User: The target is a PAS domain-containing protein from Hymenobacter, possibly just one domain of it, and the binder is a nanobody. Where do they meet?

Target sequence: MASVDNPLEVFFDLVPTGAALYAPILDEHGDVVDFRFVRLNPAGQRLLGLPAQPLHTFREYYPNSVPTGIFAQYRTAYLTGQVSTYDVPYEGDGLDTYFRLVAQRSGELLVVNFMDLADLPRSAVEQSLRESRAREQAARAEAERQRG

Starting nanobody: QVQLVESGGGLVQAGGSLRLSCAASGNLSNIRSVGWYRQTPGSQRELVATIGAEGNNGAGNTNYVDSVKGRFTISGDNAKNTVYLQMSSLKPEDTAVYYCNLLQYLSGGYTYRIYWGQGTQVTVSS

The two are predicted to dock like this:
Amino acid sequence: MASVDNPLEVFFDLVPTGAALYAPILDEHGDVVDFRFVRLNPAGQRLLGLPAQPLHTFREYYPNSVPTGIFAQYRTAYLTGQVSTYDVPYEGDGLDTYFRLVAQRSGELLVVNFMDLADLPRSAVEQSLRESRAREQAARAEAERQRG
Amino acid sequence: QVQLVESGGGLVQAGGSLRLSCAASGNLSNIRSVGWYRQTPGSQRELVATIGAEGNNGAGNTNYVDSVKGRFTISGDNAKNTVYLQMSSLKPEDTAVYYCNLLQYLSGGYTYRIYWGQGTQVTVSS
């Protein structure tokens, strides 16, 4: 039986937020001590400035993932298999971003979806409302001048 | 169970050369790669060079960080279960503790296990 396509891989590449597949690196005692990139979707490549197959490990690229709690989130999500969401500002390691990180294990891999919270539509809606209020205020000021 | 022992570090003048050795013992099956890393106080370990391939001593792909390309060479000796880092044209900024690691792949080929040596000091004086 021939299988030609994997639509989940196509979907992974099409998702407009960052998505990464990680595999764990274990120490000699079996503890998860790092992750390696298995795959990084195009949106993730743009957000992080990394290629599709990054050469360095997760902690090598992002040493500040340890003090910020991101590495602990990923490790716990991998070990428990439970979905984990973590909103965290991240400054350093080439980034100045406020992340939403959603992680869950799938088989041997950790699946992570990540996005910059500043890019959410709520921010665009707030800006649109601010612009609408500014136009209304300008219209009122013009009407008052015309009465005089 | 894998043990790694580094040797060959020492004090050398700028422009000089050293050869580091990483001797591996124990269960050496399923080796994905061997790498050299270095660390200065207060910083994390940084990659220097890797050698991958079938087995610990294969003639696989080598990779180098840009700062050492053309100056450092990583190689293996299958008969001695040893990986070498030949360092030449050494600079004071190469001063660090040098560690080797070994990546061994486990179930399904996605999960790696990492082993580290204890490190060997390289000091380059001007």

Model: The site centers on the target's strand from Pro24 to Leu26, the adjoining Asp27 and Glu28, and nearby Arg36, Val38, Glu108 and Leu109. The nanobody's CDR3 loop pairs with that strand, backbone to backbone, while its framework meets target His56, Glu60 and Pro63. Numbering is sequential along each chain, not by an antibody scheme. All structures and binding outcomes here are computed, with no experiment behind them.

User: The first trial changes CDR3 serine 107 to lysine, glycine 109 to tryptophan and arginine 113 to valine. Ser107 grazes target Glu108, and Gly109 grazes target Arg36 and Glu108. Arg113 lies against target Asp27 and Glu28, hydrogen-bonding to the Asp27 backbone. What happens?

Model: Predicted affinity falls sharply. The variant has no reliable placement on the target, so contacts cannot show which mutation is responsible.

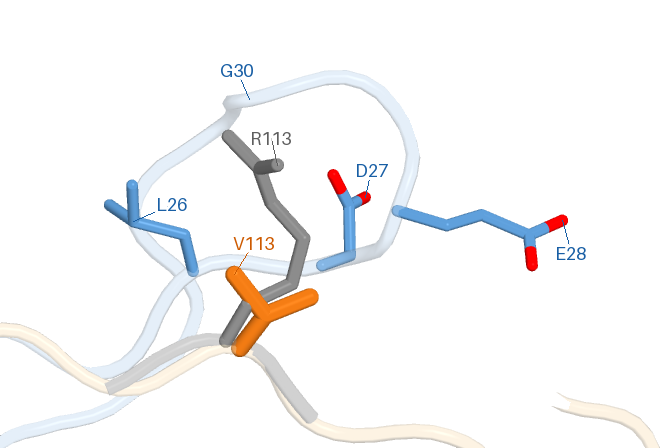
Arginine 113 to valine, with the old side chain in gray, the new one in orange, and target Leu26, Asp27, Glu28 and Gly30 in blue. In every panel, a dashed line is a polar contact in that particular model; the discussion ignores those that don't recur across predictions.

User: What about serine 107 to aspartate, tyrosine 110 to phenylalanine and isoleucine 114 to phenylalanine? Tyr110 rests on target Val38, Glu108 and Leu109, and its backbone bonds to target Arg36. Ile114 touches target Ile25 and pairs with the Leu26 backbone.

Model: This is a far poorer predicted binder than the start. Its position is too uncertain to read contacts from, and the mutations' effects cannot be separated.

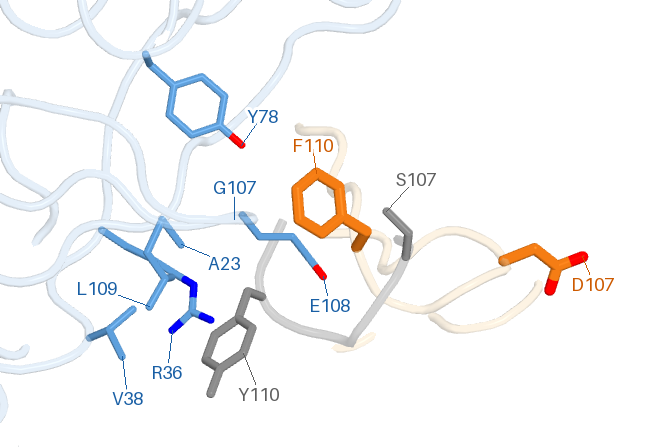
Tyrosine 110 to phenylalanine and serine 107 to aspartate, overlaid on the earlier pose near target Arg36, Val38, Glu108 and Leu109.

User: Next come leucine 106 to lysine, glycine 109 to glutamine and tyrosine 112 to phenylalanine. Leu106 brushes target Leu26, while Tyr112 pairs with the backbone of target Pro24 and Leu26 and leans on Arg36.

Model: The predicted effect is strongly negative. Again no dependable arrangement of the complex emerges, leaving the cause open.

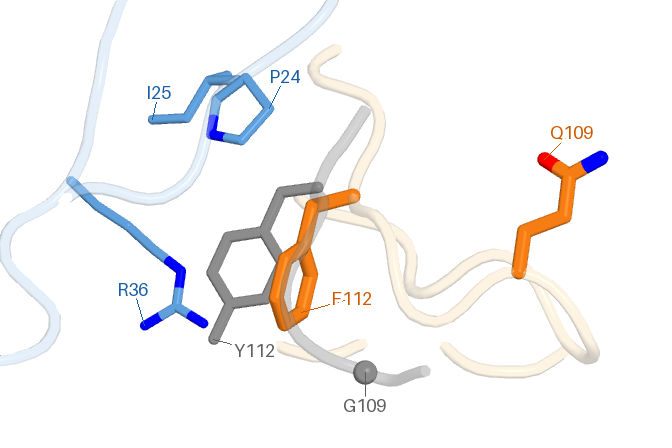
Tyrosine 112 to phenylalanine and glycine 109 to glutamine, overlaid on the earlier pose near target Pro24, Ile25 and Arg36.

User: And serine 107 to phenylalanine alone, where the serine only skims target Glu108?

Model: Predicted affinity is much lower, and the nanobody cannot be placed with confidence. So faint a contact doesn't explain the loss. The loop may need a small residue here to hold its shape, which could also matter in the earlier trials that replace this serine.

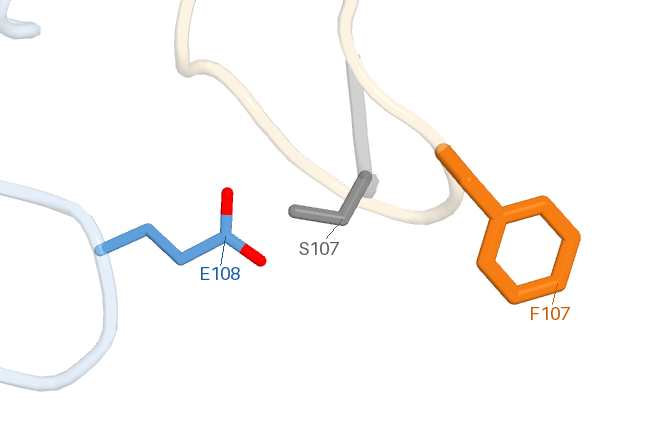
Serine 107 to phenylalanine, beside target Glu108.

User: The binder's Gly108 also just reaches the target's Glu108. How does glycine 108 to tyrosine fare?

Model: It is predicted to impair binding, so the start remains the best design so far. Tyrosine makes no closer contact, and binder Thr111 loses its backbone hydrogen bond to target Glu108. Glycine may allow a turn that tyrosine strains.

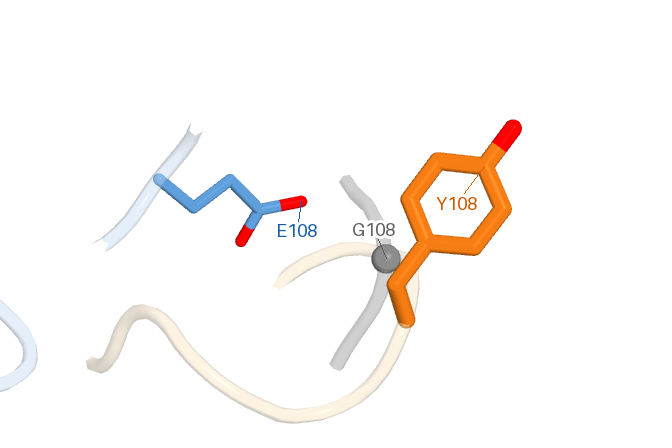
Glycine 108 to tyrosine, beside target Glu108.

User: Consider valine 34 to methionine, threonine 111 to valine and tyrosine 112 to leucine. Val34, in CDR1, has no lasting target contact. Thr111 touches target Pro24 and Leu26 and hydrogen-bonds to Glu108, and Tyr112 pairs with the target strand while leaning on Arg36.

Model: Predicted affinity rises, and this becomes the best design so far, with all three mutations carried forward. Met34 still makes no lasting contact. Val111 gives up the hydrogen bonds but nestles against target Pro24, Leu26 and Glu108. Leu112 keeps the backbone pairing and the Arg36 contact, and adds target Ile25. Elsewhere, framework Leu47 reaches target Leu55, and binder Arg32 comes close to the likewise positive target Arg36. Aliphatic side chains plausibly suit this nonpolar strand, though no single mutation can take the credit.

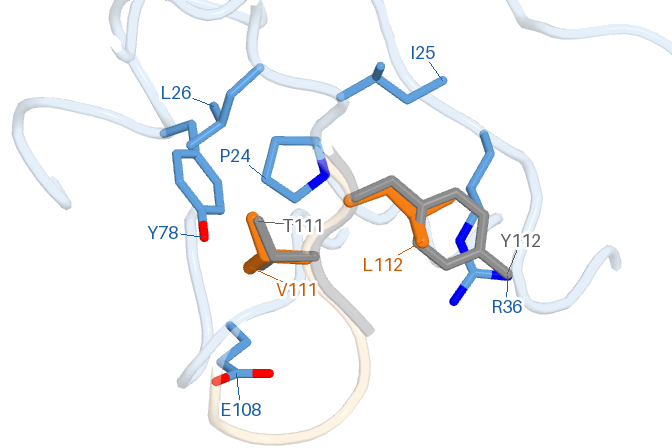
Threonine 111 to valine and tyrosine 112 to leucine, with target Pro24, Ile25, Leu26, Arg36 and Glu108.

User: With that leucine against target Ile25 and Arg36, what does leucine 112 to histidine do?

Model: It makes a poorer predicted binder. Histidine preserves the backbone pairing and gains a hydrogen bond to Arg36, but leaves Ile25. A polar ring probably fits less well than leucine, and a new hydrogen bond need not repay the cost of shedding water.

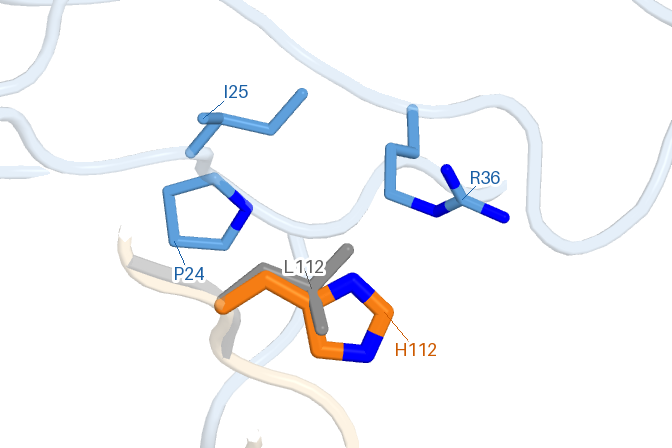
Leucine 112 to histidine, with target Pro24, Ile25 and Arg36.

User: How about serine 107 to arginine, glycine 108 to serine and isoleucine 114 to phenylalanine? The first two positions skim target Glu108, and Ile114 sits along target Ile25 and Leu26.

Model: Predicted affinity falls steeply, with no trustworthy structure to inspect. That fits a need for a small residue at binder position 107, though the other mutations may contribute.

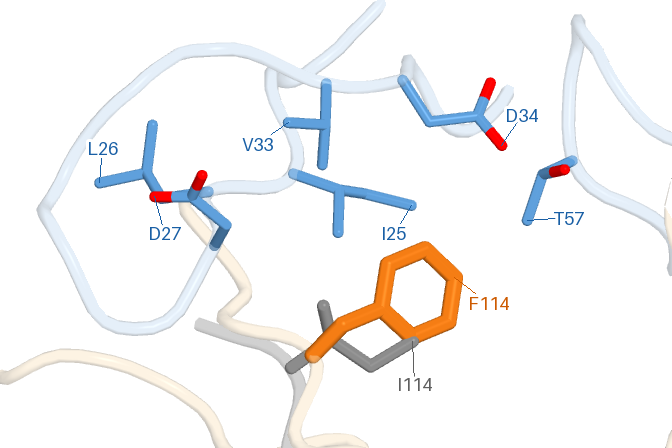
Isoleucine 114 to phenylalanine, near target Ile25, Leu26, Asp27 and Val33.

User: Another trial combines serine 107 to tyrosine and glycine 108 to tyrosine with tyrosine 115 to isoleucine. Tyr115 rests against target Glu28.

Model: Together they are predicted to impair binding severely. Ile115 still meets Glu28, but neither new tyrosine holds a target contact. Binder Tyr110 parts from target Glu108, and binder Arg113 from Glu28, suggesting that the loop shifts as a whole.

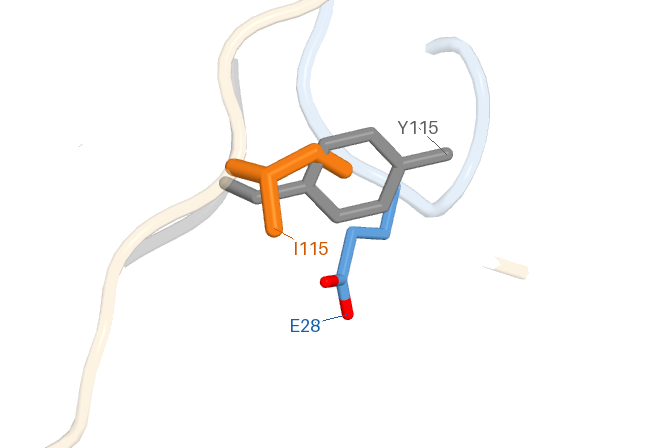
Tyrosine 115 to isoleucine, beside target Glu28.

User: What of isoleucine 114 to asparagine, at the position touching target Ile25 and pairing with Leu26?

Model: Predicted affinity is lower. Asparagine keeps the same contacts, so they don't explain the result. A polar amide may simply be a poorer neighbor for the nonpolar Ile25.

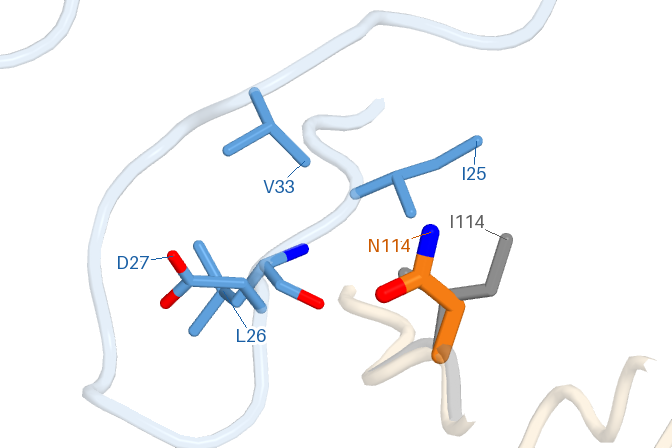
Isoleucine 114 to asparagine, with target Ile25, Leu26, Asp27 and Val33.

User: And arginine 113 to phenylalanine? The arginine lies along target Asp27 and Glu28 and bonds to the Asp27 backbone.

Model: The result is a much poorer predicted binder. Phenylalanine settles on target Leu26 instead, and binder Tyr110 no longer presses against target Glu108. This acidic loop likely favors a positive hydrogen-bond donor, which a nonpolar ring cannot replace.

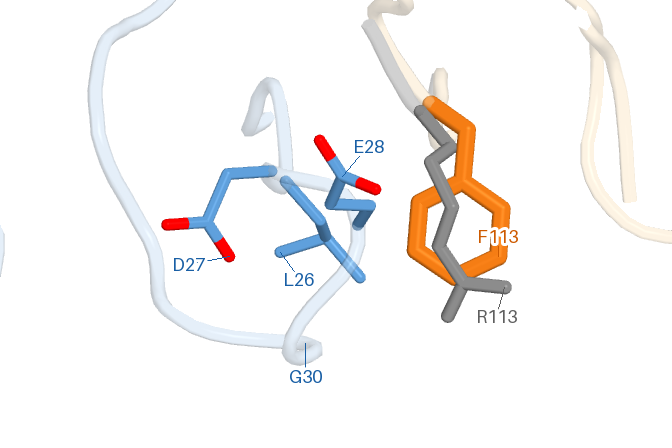
Arginine 113 to phenylalanine, with target Leu26, Asp27, Glu28 and Gly30.

User: Binder Tyr115 also lies against target Glu28. What follows from tyrosine 115 to arginine?

Model: The predicted effect is negative. Despite its opposite charge, Arg115 hardly reaches Glu28, and binder Arg113 loses its close fit against Asp27 and Glu28. The tyrosine ring may support that arrangement, whereas a second arginine could repel the first.

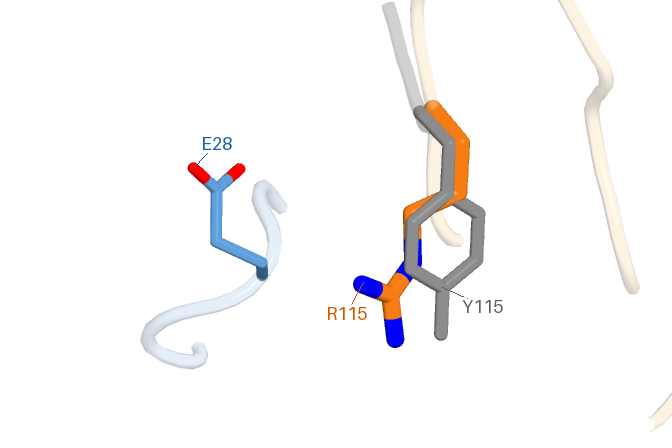
Tyrosine 115 to arginine, beside target Glu28.

User: What about leucine 112 to phenylalanine, replacing the side chain that meets target Ile25 and Arg36?

Model: Predicted affinity falls. Phe112 retains the backbone pairing and the Arg36 contact but misses Ile25, as tyrosine and histidine do. Binder Tyr110 slips off target Glu108, and binder Arg32 moves away from Arg36. A flat ring seems to suit this spot less well than a branched chain.

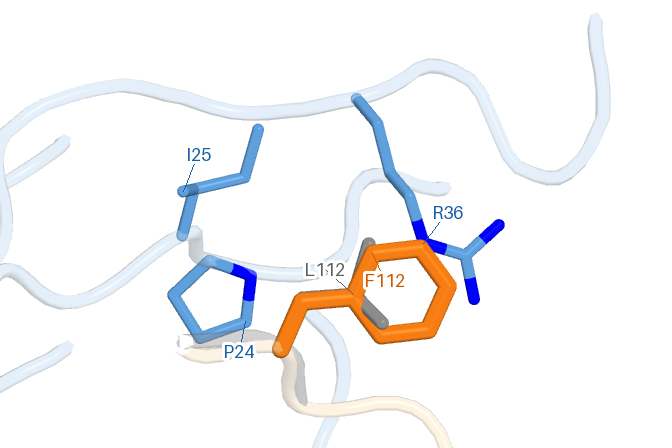
Leucine 112 to phenylalanine, with target Pro24, Ile25 and Arg36.

User: In CDR1, Arg32 sits near target Arg36. How does arginine 32 to histidine turn out?

Model: It is predicted to improve binding and is kept in the best design so far. His32 makes no steady target contact, so the likely gain is relief of charge repulsion, histidine being mostly neutral. Binder Leu112 loses touch with target Ile25, which suggests that this contact is not the whole reason leucine is favored.

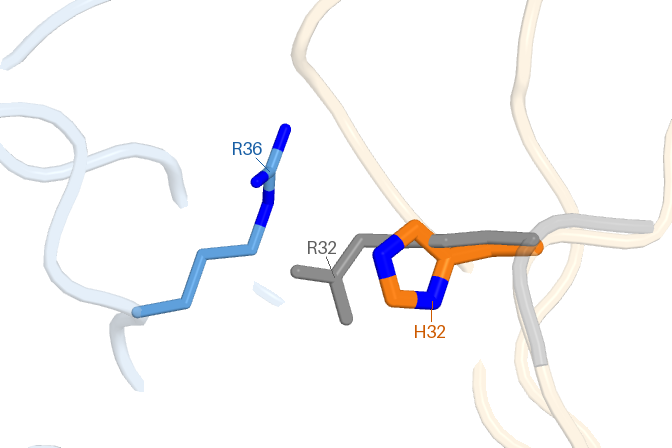
Arginine 32 to histidine, with target Arg36.

User: Now take glycine 109 to aspartate, tyrosine 110 to isoleucine and arginine 113 to serine. Gly109 grazes target Arg36 and Glu108. Tyr110 now bonds to both through its backbone and covers target Val38, Glu108 and Leu109, while Arg113 holds the target's acidic loop.

Model: Predicted affinity is far lower. Asp109 only brushes Arg36, and Ser113 merely skims target Leu26. Ile110 keeps the backbone bond to Arg36 and touches Glu108, but leaves Val38 and Leu109. Binder Ser107 gains a hydrogen bond to Glu108 and Leu112 regains target Ile25, while framework Leu47 loses target Leu55. Losing both large side chains probably outweighs the gains, though their shares are unknown.

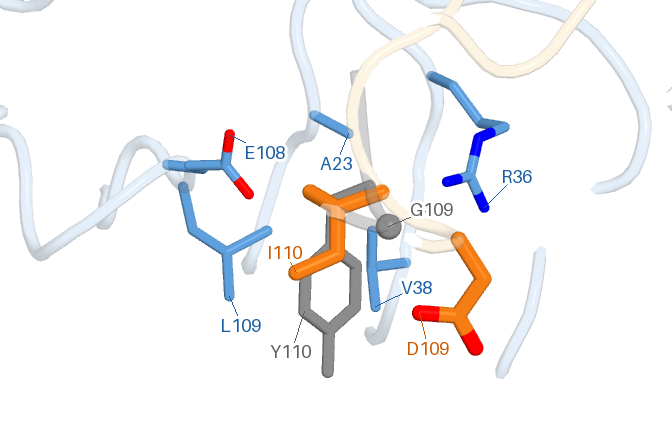
Tyrosine 110 to isoleucine and glycine 109 to aspartate, with target Arg36, Val38, Glu108 and Leu109.

User: And glycine 109 to arginine, tyrosine 110 to valine and tyrosine 115 to isoleucine? Gly109 and Tyr110 begin with those same contacts, and Tyr115 with target Glu28.

Model: This is a poorer predicted binder than the best design so far. Arg109 forms a salt bridge with target Glu108. Val110 keeps target Glu108 and Leu109 but loses Val38 and the bond to Arg36, and Ile115 has no stable contact. Binder Arg113 lets go of target Asp27 and Leu47 of target Leu55, although Leu112 regains target Ile25. The salt bridge apparently cannot offset the loosening elsewhere.

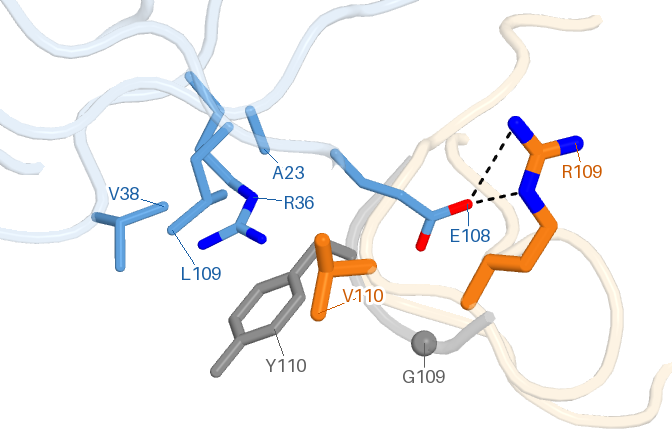
Tyrosine 110 to valine and glycine 109 to arginine, with target Arg36, Val38, Glu108 and Leu109.

User: Which design is best overall?

Model: The one carrying arginine 32 to histidine, valine 34 to methionine, threonine 111 to valine and tyrosine 112 to leucine. It is a far better predicted binder than the start, with a confidently modelled interface.

Final nanobody: QVQLVESGGGLVQAGGSLRLSCAASGNLSNIHSMGWYRQTPGSQRELVATIGAEGNNGAGNTNYVDSVKGRFTISGDNAKNTVYLQMSSLKPEDTAVYYCNLLQYLSGGYVLRIYWGQGTQVTVSS

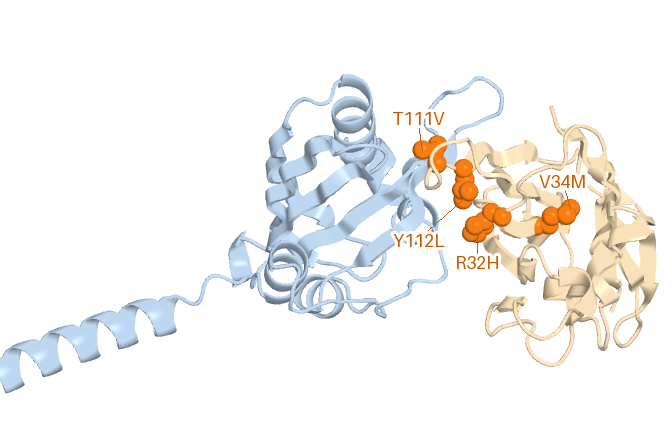
The whole final complex, with the target in pale blue, the binder in pale orange and side chains that differ from the start as orange spheres.

User: What does this target want from a binder?

Model: The predictions favor a CDR3 whose backbone pairs with target Pro24 and Leu26 through positions 112 and 114, with aliphatic side chains there and probably at 111. Around that core, they favor tyrosine at 110 over target Val38 and Leu109, arginine at 113 against target Asp27 and Glu28, and tyrosine at 115 beside Glu28. Framework Tyr37, Gln44, Leu47 and Asn63 form a second patch on target Leu55, His56, Glu60 and Pro63, though no trial varies them.

The predictions also favor keeping binder Ser107 and Gly108 small, despite their faint contacts. They disfavor rings at 112, a polar side chain at 114, arginine at 115, and a positive charge at 32 facing target Arg36.